Interviewer: The target is a CULT domain-containing protein from Pseudomonadota, and the site is a patch of strands and neighbouring loops. The binder is a nanobody, numbered sequentially along its chain.

Target sequence: MQFVLNHYWFKKNEFETDKRFREERKEDLAKERSKKILCKYCKNHITNMDDAILVEDKHTHTFSNPAGYIYTINCYQSAPGCLVAGESTDEFSWFKGYDWQLAFCNSCHEHLGWLFTNGQQFYALISDRLSQDV

Starting nanobody: QVQLQESGGGSVQAGGSLRLSCVASGSISSTVLMDWYRQAPGKQRELVAGITDDGHIAYGDFVKGRFTISRDNAKNTVYLQMDSLKPEDTAVYYCAAIVPPRTGGGDKYWGHGTQVTVSS

Predicted complex (target, then binder):
């Protein structure tokens, strides 16, 4: 009886140590993926690192518009902190086959980027108008 | 160019009401988003209310149901009905508008502001 309990105790300790190590690693990865992306102007929660995606093999793109303004944008699958407004249009779209609408901070209404739609959707958010939660 | 003209500001006693109007004119067919902002002396400009062309509305937290935004798309006009006014509502109120982007970016235009003064 006592020998069996000691053997079980050693196995239990190894199991608990392994379980704790795996849980700590999962927590660290979850913290990295759950980092908030905020509106630079009002700190409203816009999206998360988890929502980052690749579009045309890149997360970050640099485009110019017809007026010559240059935007560096990051792509996200979702951005619940955005207010989407305006008529959907494909005029001067940076992503072939996608229509776009303006996306604003839903708290302070700063222009943060665009929602692109083509049966699927993604947000292209202007990187210098966002900040990460520290 | 887009021009915004605010009207309806003035002085009122606490508990009173004012109605602000803002007309957007110039080289536009429509506005995507029309906002009211306010700025008191020594404070940062803050969003009061905003309304999209399809009727989505947002209010600043301090509004607490006292203000109502509405728009008339045919006139490119936005209204702010301000009820139960408090001395802390004293500020210059600015209209802002976002027009459809001909260039792929939203352009924000600002009015000159209208003074609202609420005395106790």

What does the site offer?

Designer: The target's strands present hydrophobic side chains, including L83, W100, L102, F104 and W114, while its loops add polar groups such as H109. Every structure and every change in binding here is a computational prediction, unconfirmed by measurement.

Interviewer: The first trial makes A58N in CDR2 and G106P in CDR3. What happens?

Designer: Binder A58 grazes target N106 and H109, and binder G106 grazes target L102 and H111. The pair is predicted to be beneficial and is kept. The asparagine hydrogen-bonds to target H109 and the N106 backbone, while the proline rests against target L102 and H111 and may stiffen CDR3. Either could supply the gain.

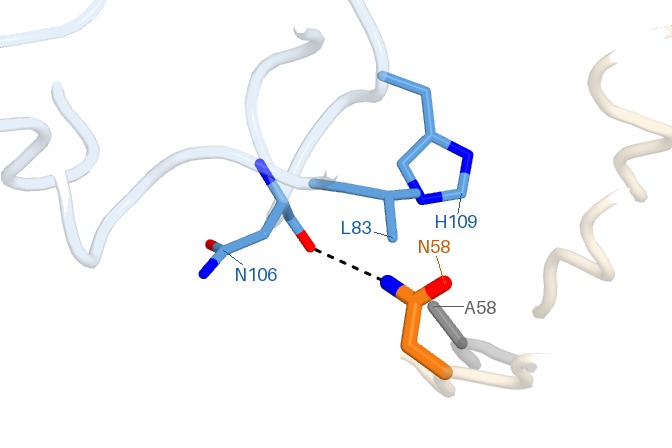
A58N with target L83, N106 and H109, showing the old side chain in gray, the new in orange and target residues in blue. Throughout, dashed lines are the polar contacts of just the one model drawn; some don't hold up in repeat predictions, and the text doesn't count them.

Interviewer: What about L33V, T52E and T103S?

Designer: Binder L33 lies against target L83, F104 and H109, and binder T52 against target L83 and A85. Binder T103 shares a backbone hydrogen bond with target A67. The set is predicted to be strongly deleterious and is dropped. No reliable pose emerges, so I can only suspect lost packing or a charge beside hydrophobic residues.

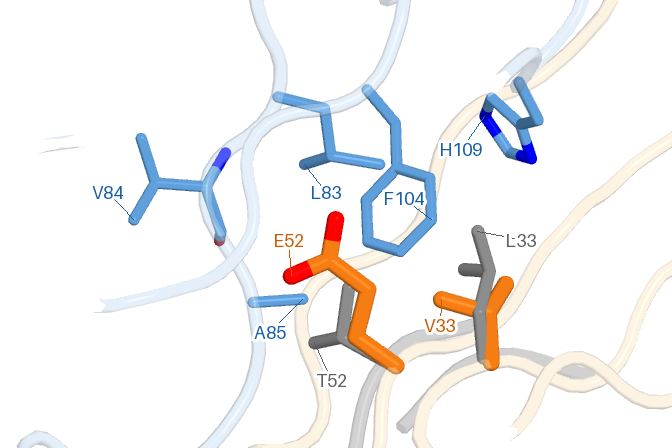
L33V and T52E laid onto the earlier pose, with target L83, A85, F104 and H109.

Interviewer: And D35G with P106R?

Designer: Binder D35 hydrogen-bonds to target H109, and binder P106 contacts target L102 and H111. The prediction is strongly deleterious, so neither mutation stays. Glycine makes no lasting contact, and arginine only brushes target Y69. Those losses probably outweigh a new salt bridge from binder K108 to target E110.

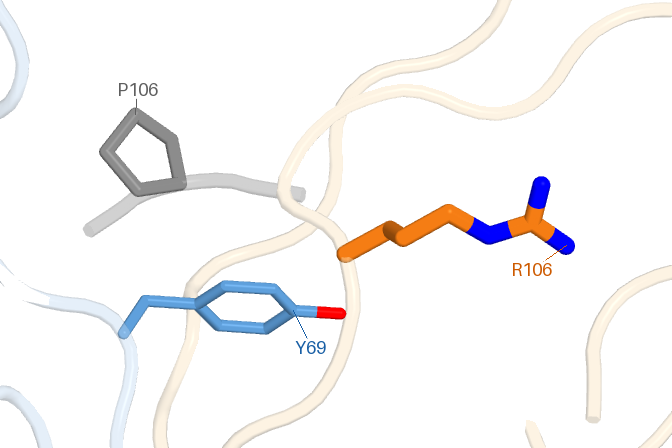
P106R near target Y69, with the old binder laid onto the new pose.

Interviewer: How do L33V, P100T and G104Y fare?

Designer: Binder L33 sits against target L83, F104 and H109. Binder P100 skims target L102, and binder G104 skims target N65, A67 and Y69. The combination is predicted to be deleterious and is discarded. Tyrosine nestles among target aromatics, including W94, W100 and W114, but valine retains only target F104, and threonine has no stable partner. The shorter residue at 33 may be responsible, though nothing isolates it.

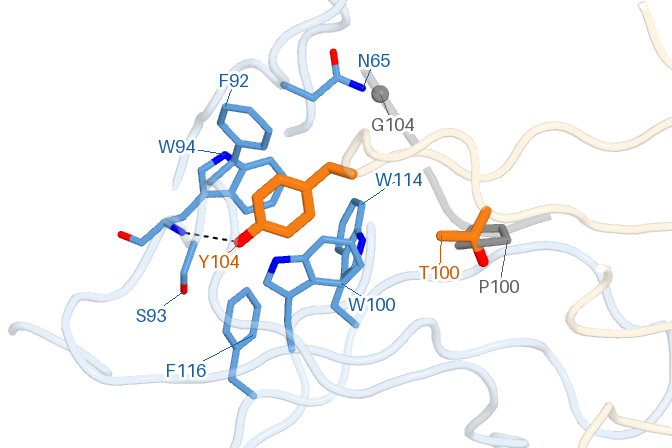
G104Y and P100T with target F92, W94, W100, W114 and F116.

Interviewer: What of G104S and P106V?

Designer: The glycine has only those light contacts, and the proline leans on target L102 and H111. This trial is predicted to be neutral, leaving the best design so far unchanged. Valine keeps the proline's partners, suggesting that either compact nonpolar residue serves. Serine meets target W100 and bonds through its backbone to target W114, without evident net benefit.

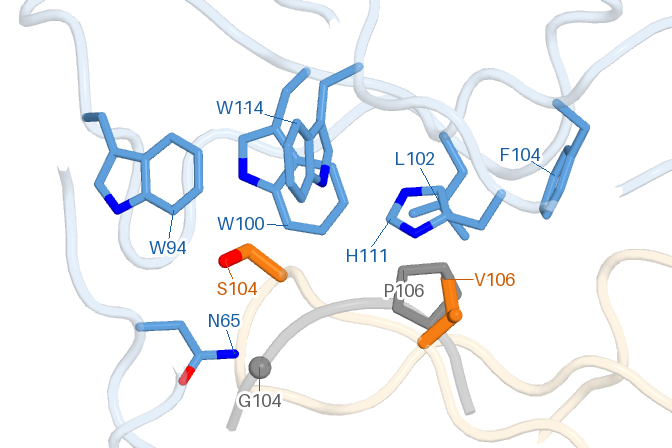
G104S and P106V with target W100, L102, H111 and W114.

Interviewer: Suppose the mutations are G104M and K108R?

Designer: Binder G104 still skims target N65, A67 and Y69, while binder K108 just reaches target H109. Together they are predicted to be beneficial, and both carry forward. Methionine settles among target F92, W94, W100, W114 and F116, with a backbone hydrogen bond to W114. Arginine bonds to the backbone of target H109. A flexible hydrophobic chain plausibly suits that aromatic pocket, but the two contributions cannot be separated.

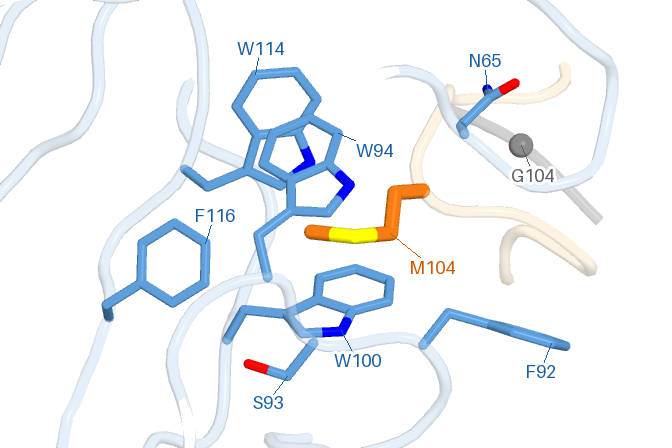
G104M with target F92, W94, W100, W114 and F116.

Interviewer: What do N58V and P101L do?

Designer: Binder N58 hydrogen-bonds to target N106 and H109, and binder P101 rests on target W100 and L102. The predicted effect is neutral, and the pair is set aside. Valine lies against target H109, leucine grazes target W100, and binder R102 gains a salt bridge to target E91. Gains may offset losses.

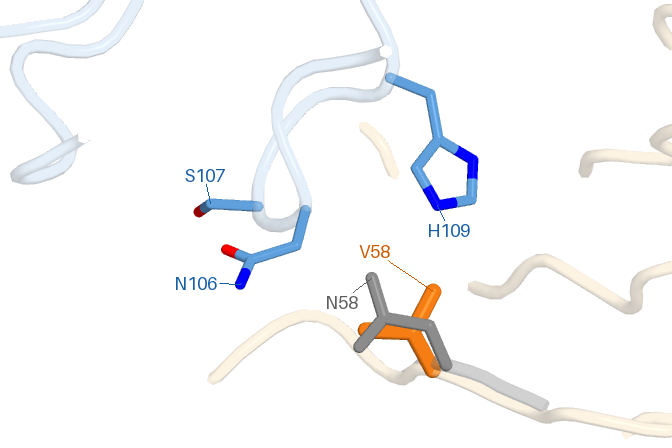
N58V with target N106, S107 and H109.

Interviewer: And P100S alone?

Designer: Binder P100 has no persistent target contact in the best design so far. The mutation is predicted to be beneficial and is retained. Serine only brushes target W100 and L102, but binder V32 gains contact with target F104, binder L33 with target L83, and binder R102 forms a salt bridge with target E87. Binder P101 and T103 lose some packing. Removing the proline may let CDR3 settle differently.

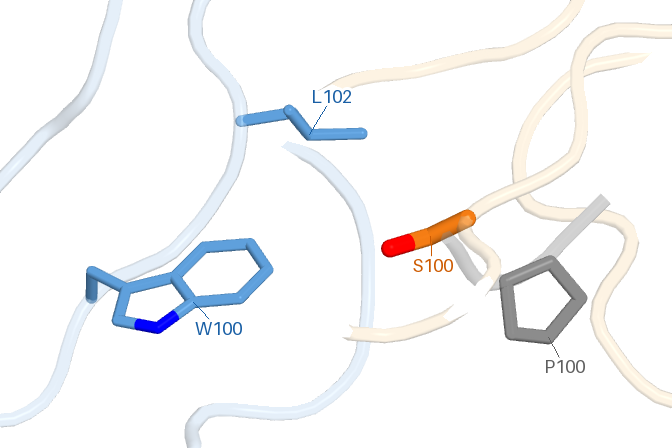
P100S with target W100 and L102.

Interviewer: How about L33Y with T103E?

Designer: Binder L33 covers target L83, F104 and H109. Binder T103 touches target P66 and F92, and its backbone bonds to target N65. These mutations are predicted to be strongly deleterious and are rejected. There is no trustworthy pose, so crowding by tyrosine and a poorly accommodated charge remain guesses.

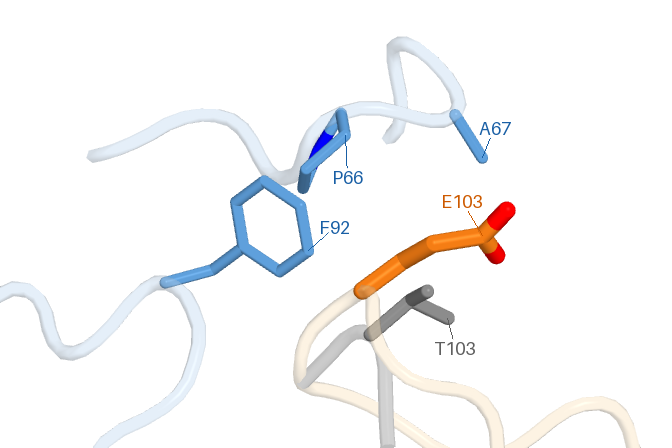
T103E with target P66, A67 and F92.

Interviewer: What follows from I98F and M104S?

Designer: Binder I98 meets target F104, and binder M104 occupies the aromatic pocket. The pair is predicted to be deleterious and is left behind. Phenylalanine reaches target L102, F104 and H111, but serine merely skims target N65 and A67. Emptying the pocket is the likely cost, although the bulkier ring could contribute.

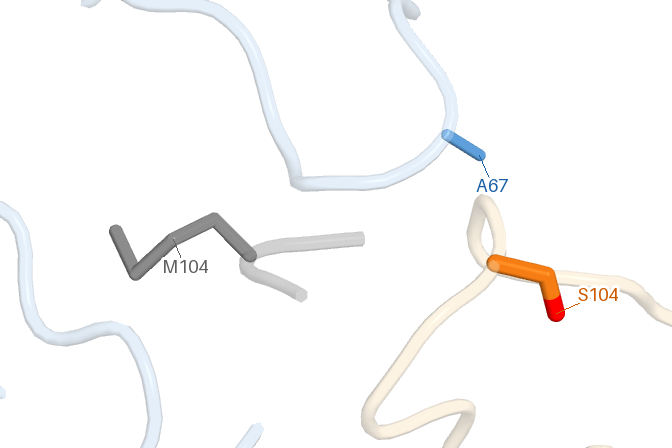
M104S near target A67, with the old binder laid onto the new pose.

Interviewer: And D35Y with I98D?

Designer: Binder D35 hydrogen-bonds to target H109, while binder I98 lies against target F104. A strongly deleterious effect is predicted, so both original residues stay. No dependable pose shows why. Tyrosine may be too large beside the histidine, and aspartate may be a poor partner for the phenylalanine.

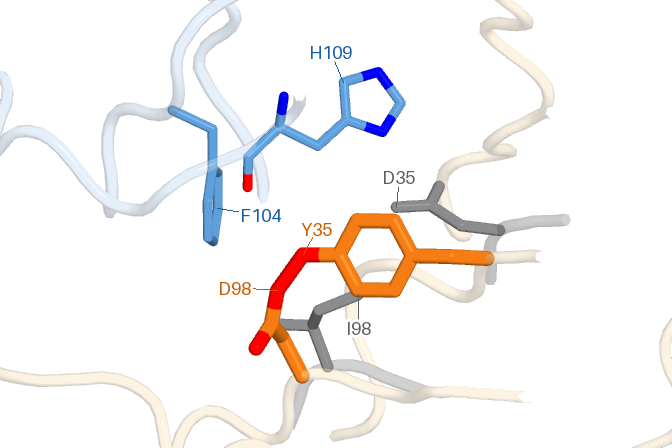
D35Y and I98D with target F104 and H109.

Interviewer: What happens with S29F and I98V?

Designer: Binder S29, in CDR1, has no regular partner, and binder I98 touches target F104. The trial is predicted to be neutral and is not adopted. The new phenylalanine finds no partner either, while valine preserves the contact with target F104, which apparently tolerates a smaller aliphatic neighbour.

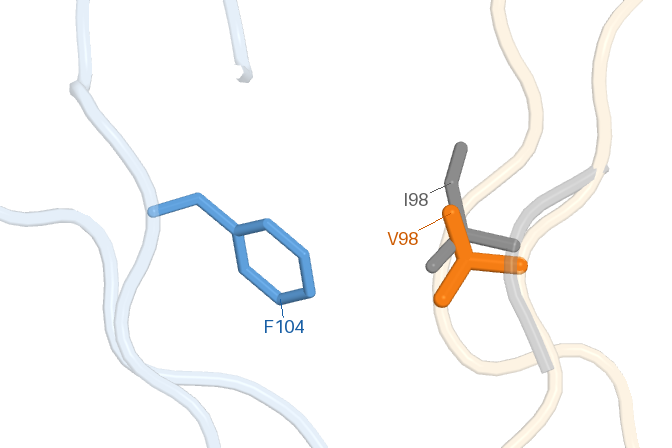
I98V with target F104.

Interviewer: What about D53E?

Designer: Binder D53, in CDR2, lightly touches target G86 and E87. Lengthening it is predicted to be neutral, and aspartate stays. Glutamate makes no sustained contact, so there was probably little to lose.

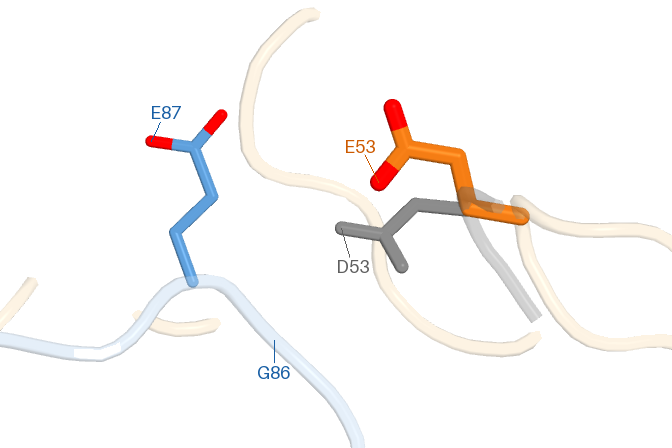
D53E with target G86 and E87.

Interviewer: How do D35A and H56N turn out?

Designer: Binder D35 has its hydrogen bond to target H109, and binder H56 grazes target L83. The change is predicted to be deleterious and is dropped. Alanine hardly reaches the target histidine, and asparagine holds no contact. The lost bond is a likely cause, consistent with the other replacements at 35, though each came with another mutation.

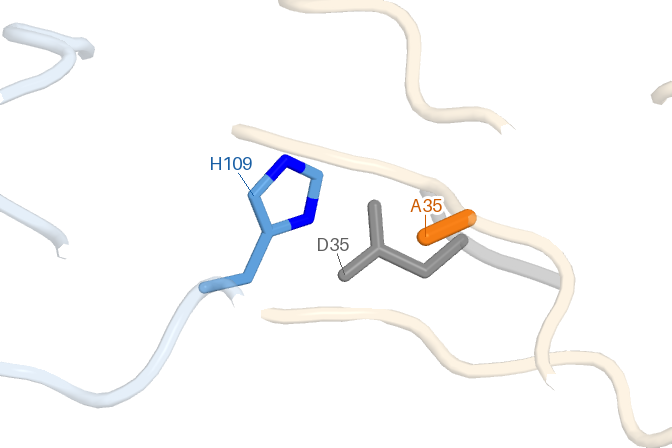
D35A with target H109.

Interviewer: And T52S, P101L and D107A?

Designer: Binder T52 rests on target L83, while binder P101 and D107 lack stable contacts. The trio is predicted to be beneficial and is kept. Leucine brushes target W100, and serine and alanine have no lasting partners, so their own contacts do not explain it. The gain may be indirect: binder D53 bonds to the backbone of target G86, binder S100 meets target L102, and the backbone of binder M104 bonds to target W114. Meanwhile, binder Y37 loses its hydrogen bond to target C108, and binder R102 its salt bridge to target E87.

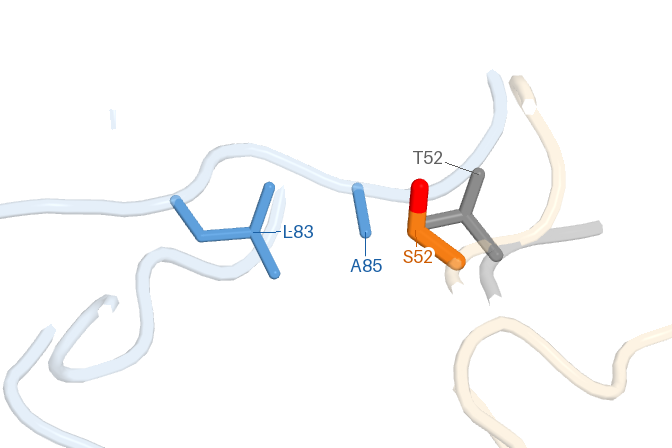
T52S with target L83 and A85.

Interviewer: Which design is best overall?

Designer: The one carrying T52S, A58N, P100S, P101L, G104M, G106P, D107A and K108R. Together these are predicted to be strongly beneficial relative to the start, and the interface is modelled with confidence.

Final nanobody: QVQLQESGGGSVQAGGSLRLSCVASGSISSTVLMDWYRQAPGKQRELVAGISDDGHINYGDFVKGRFTISRDNAKNTVYLQMDSLKPEDTAVYYCAAIVSLRTMGPARYWGHGTQVTVSS

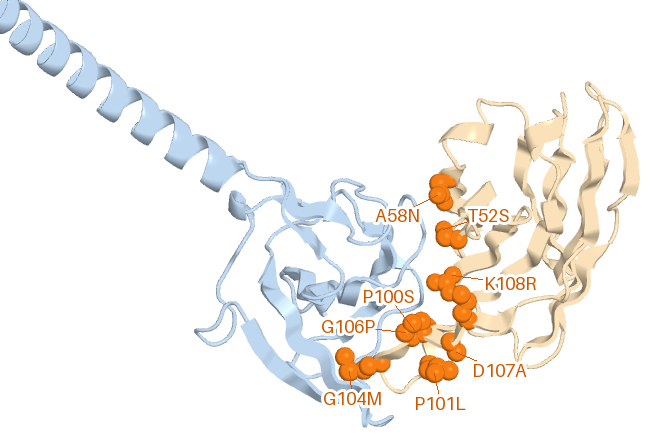
The final complex, with the target pale blue, the binder pale orange and side chains that differ from the start as orange spheres.

Interviewer: So what does this target want from a binder?

Designer: The predictions favor methionine at binder position 104, inside the pocket formed by target F92, W94, W100, W114 and F116. Filling it is no guarantee, as the trial with tyrosine shows. Across target L83, L102 and F104, they favor modest nonpolar binder side chains: leucine at 33, isoleucine or valine at 98, and proline or valine at 106.

Around target H109, they favor hydrogen bonding from binder D35, supported by binder N58 and R108, though N58 appears replaceable. Serine is preferred to proline at binder position 100, perhaps for loop shape.

The things to avoid, all inferred from combined mutations, are replacing binder D35, resizing binder L33, emptying the aromatic pocket, and putting charges at binder positions 52, 98, 103 or 106.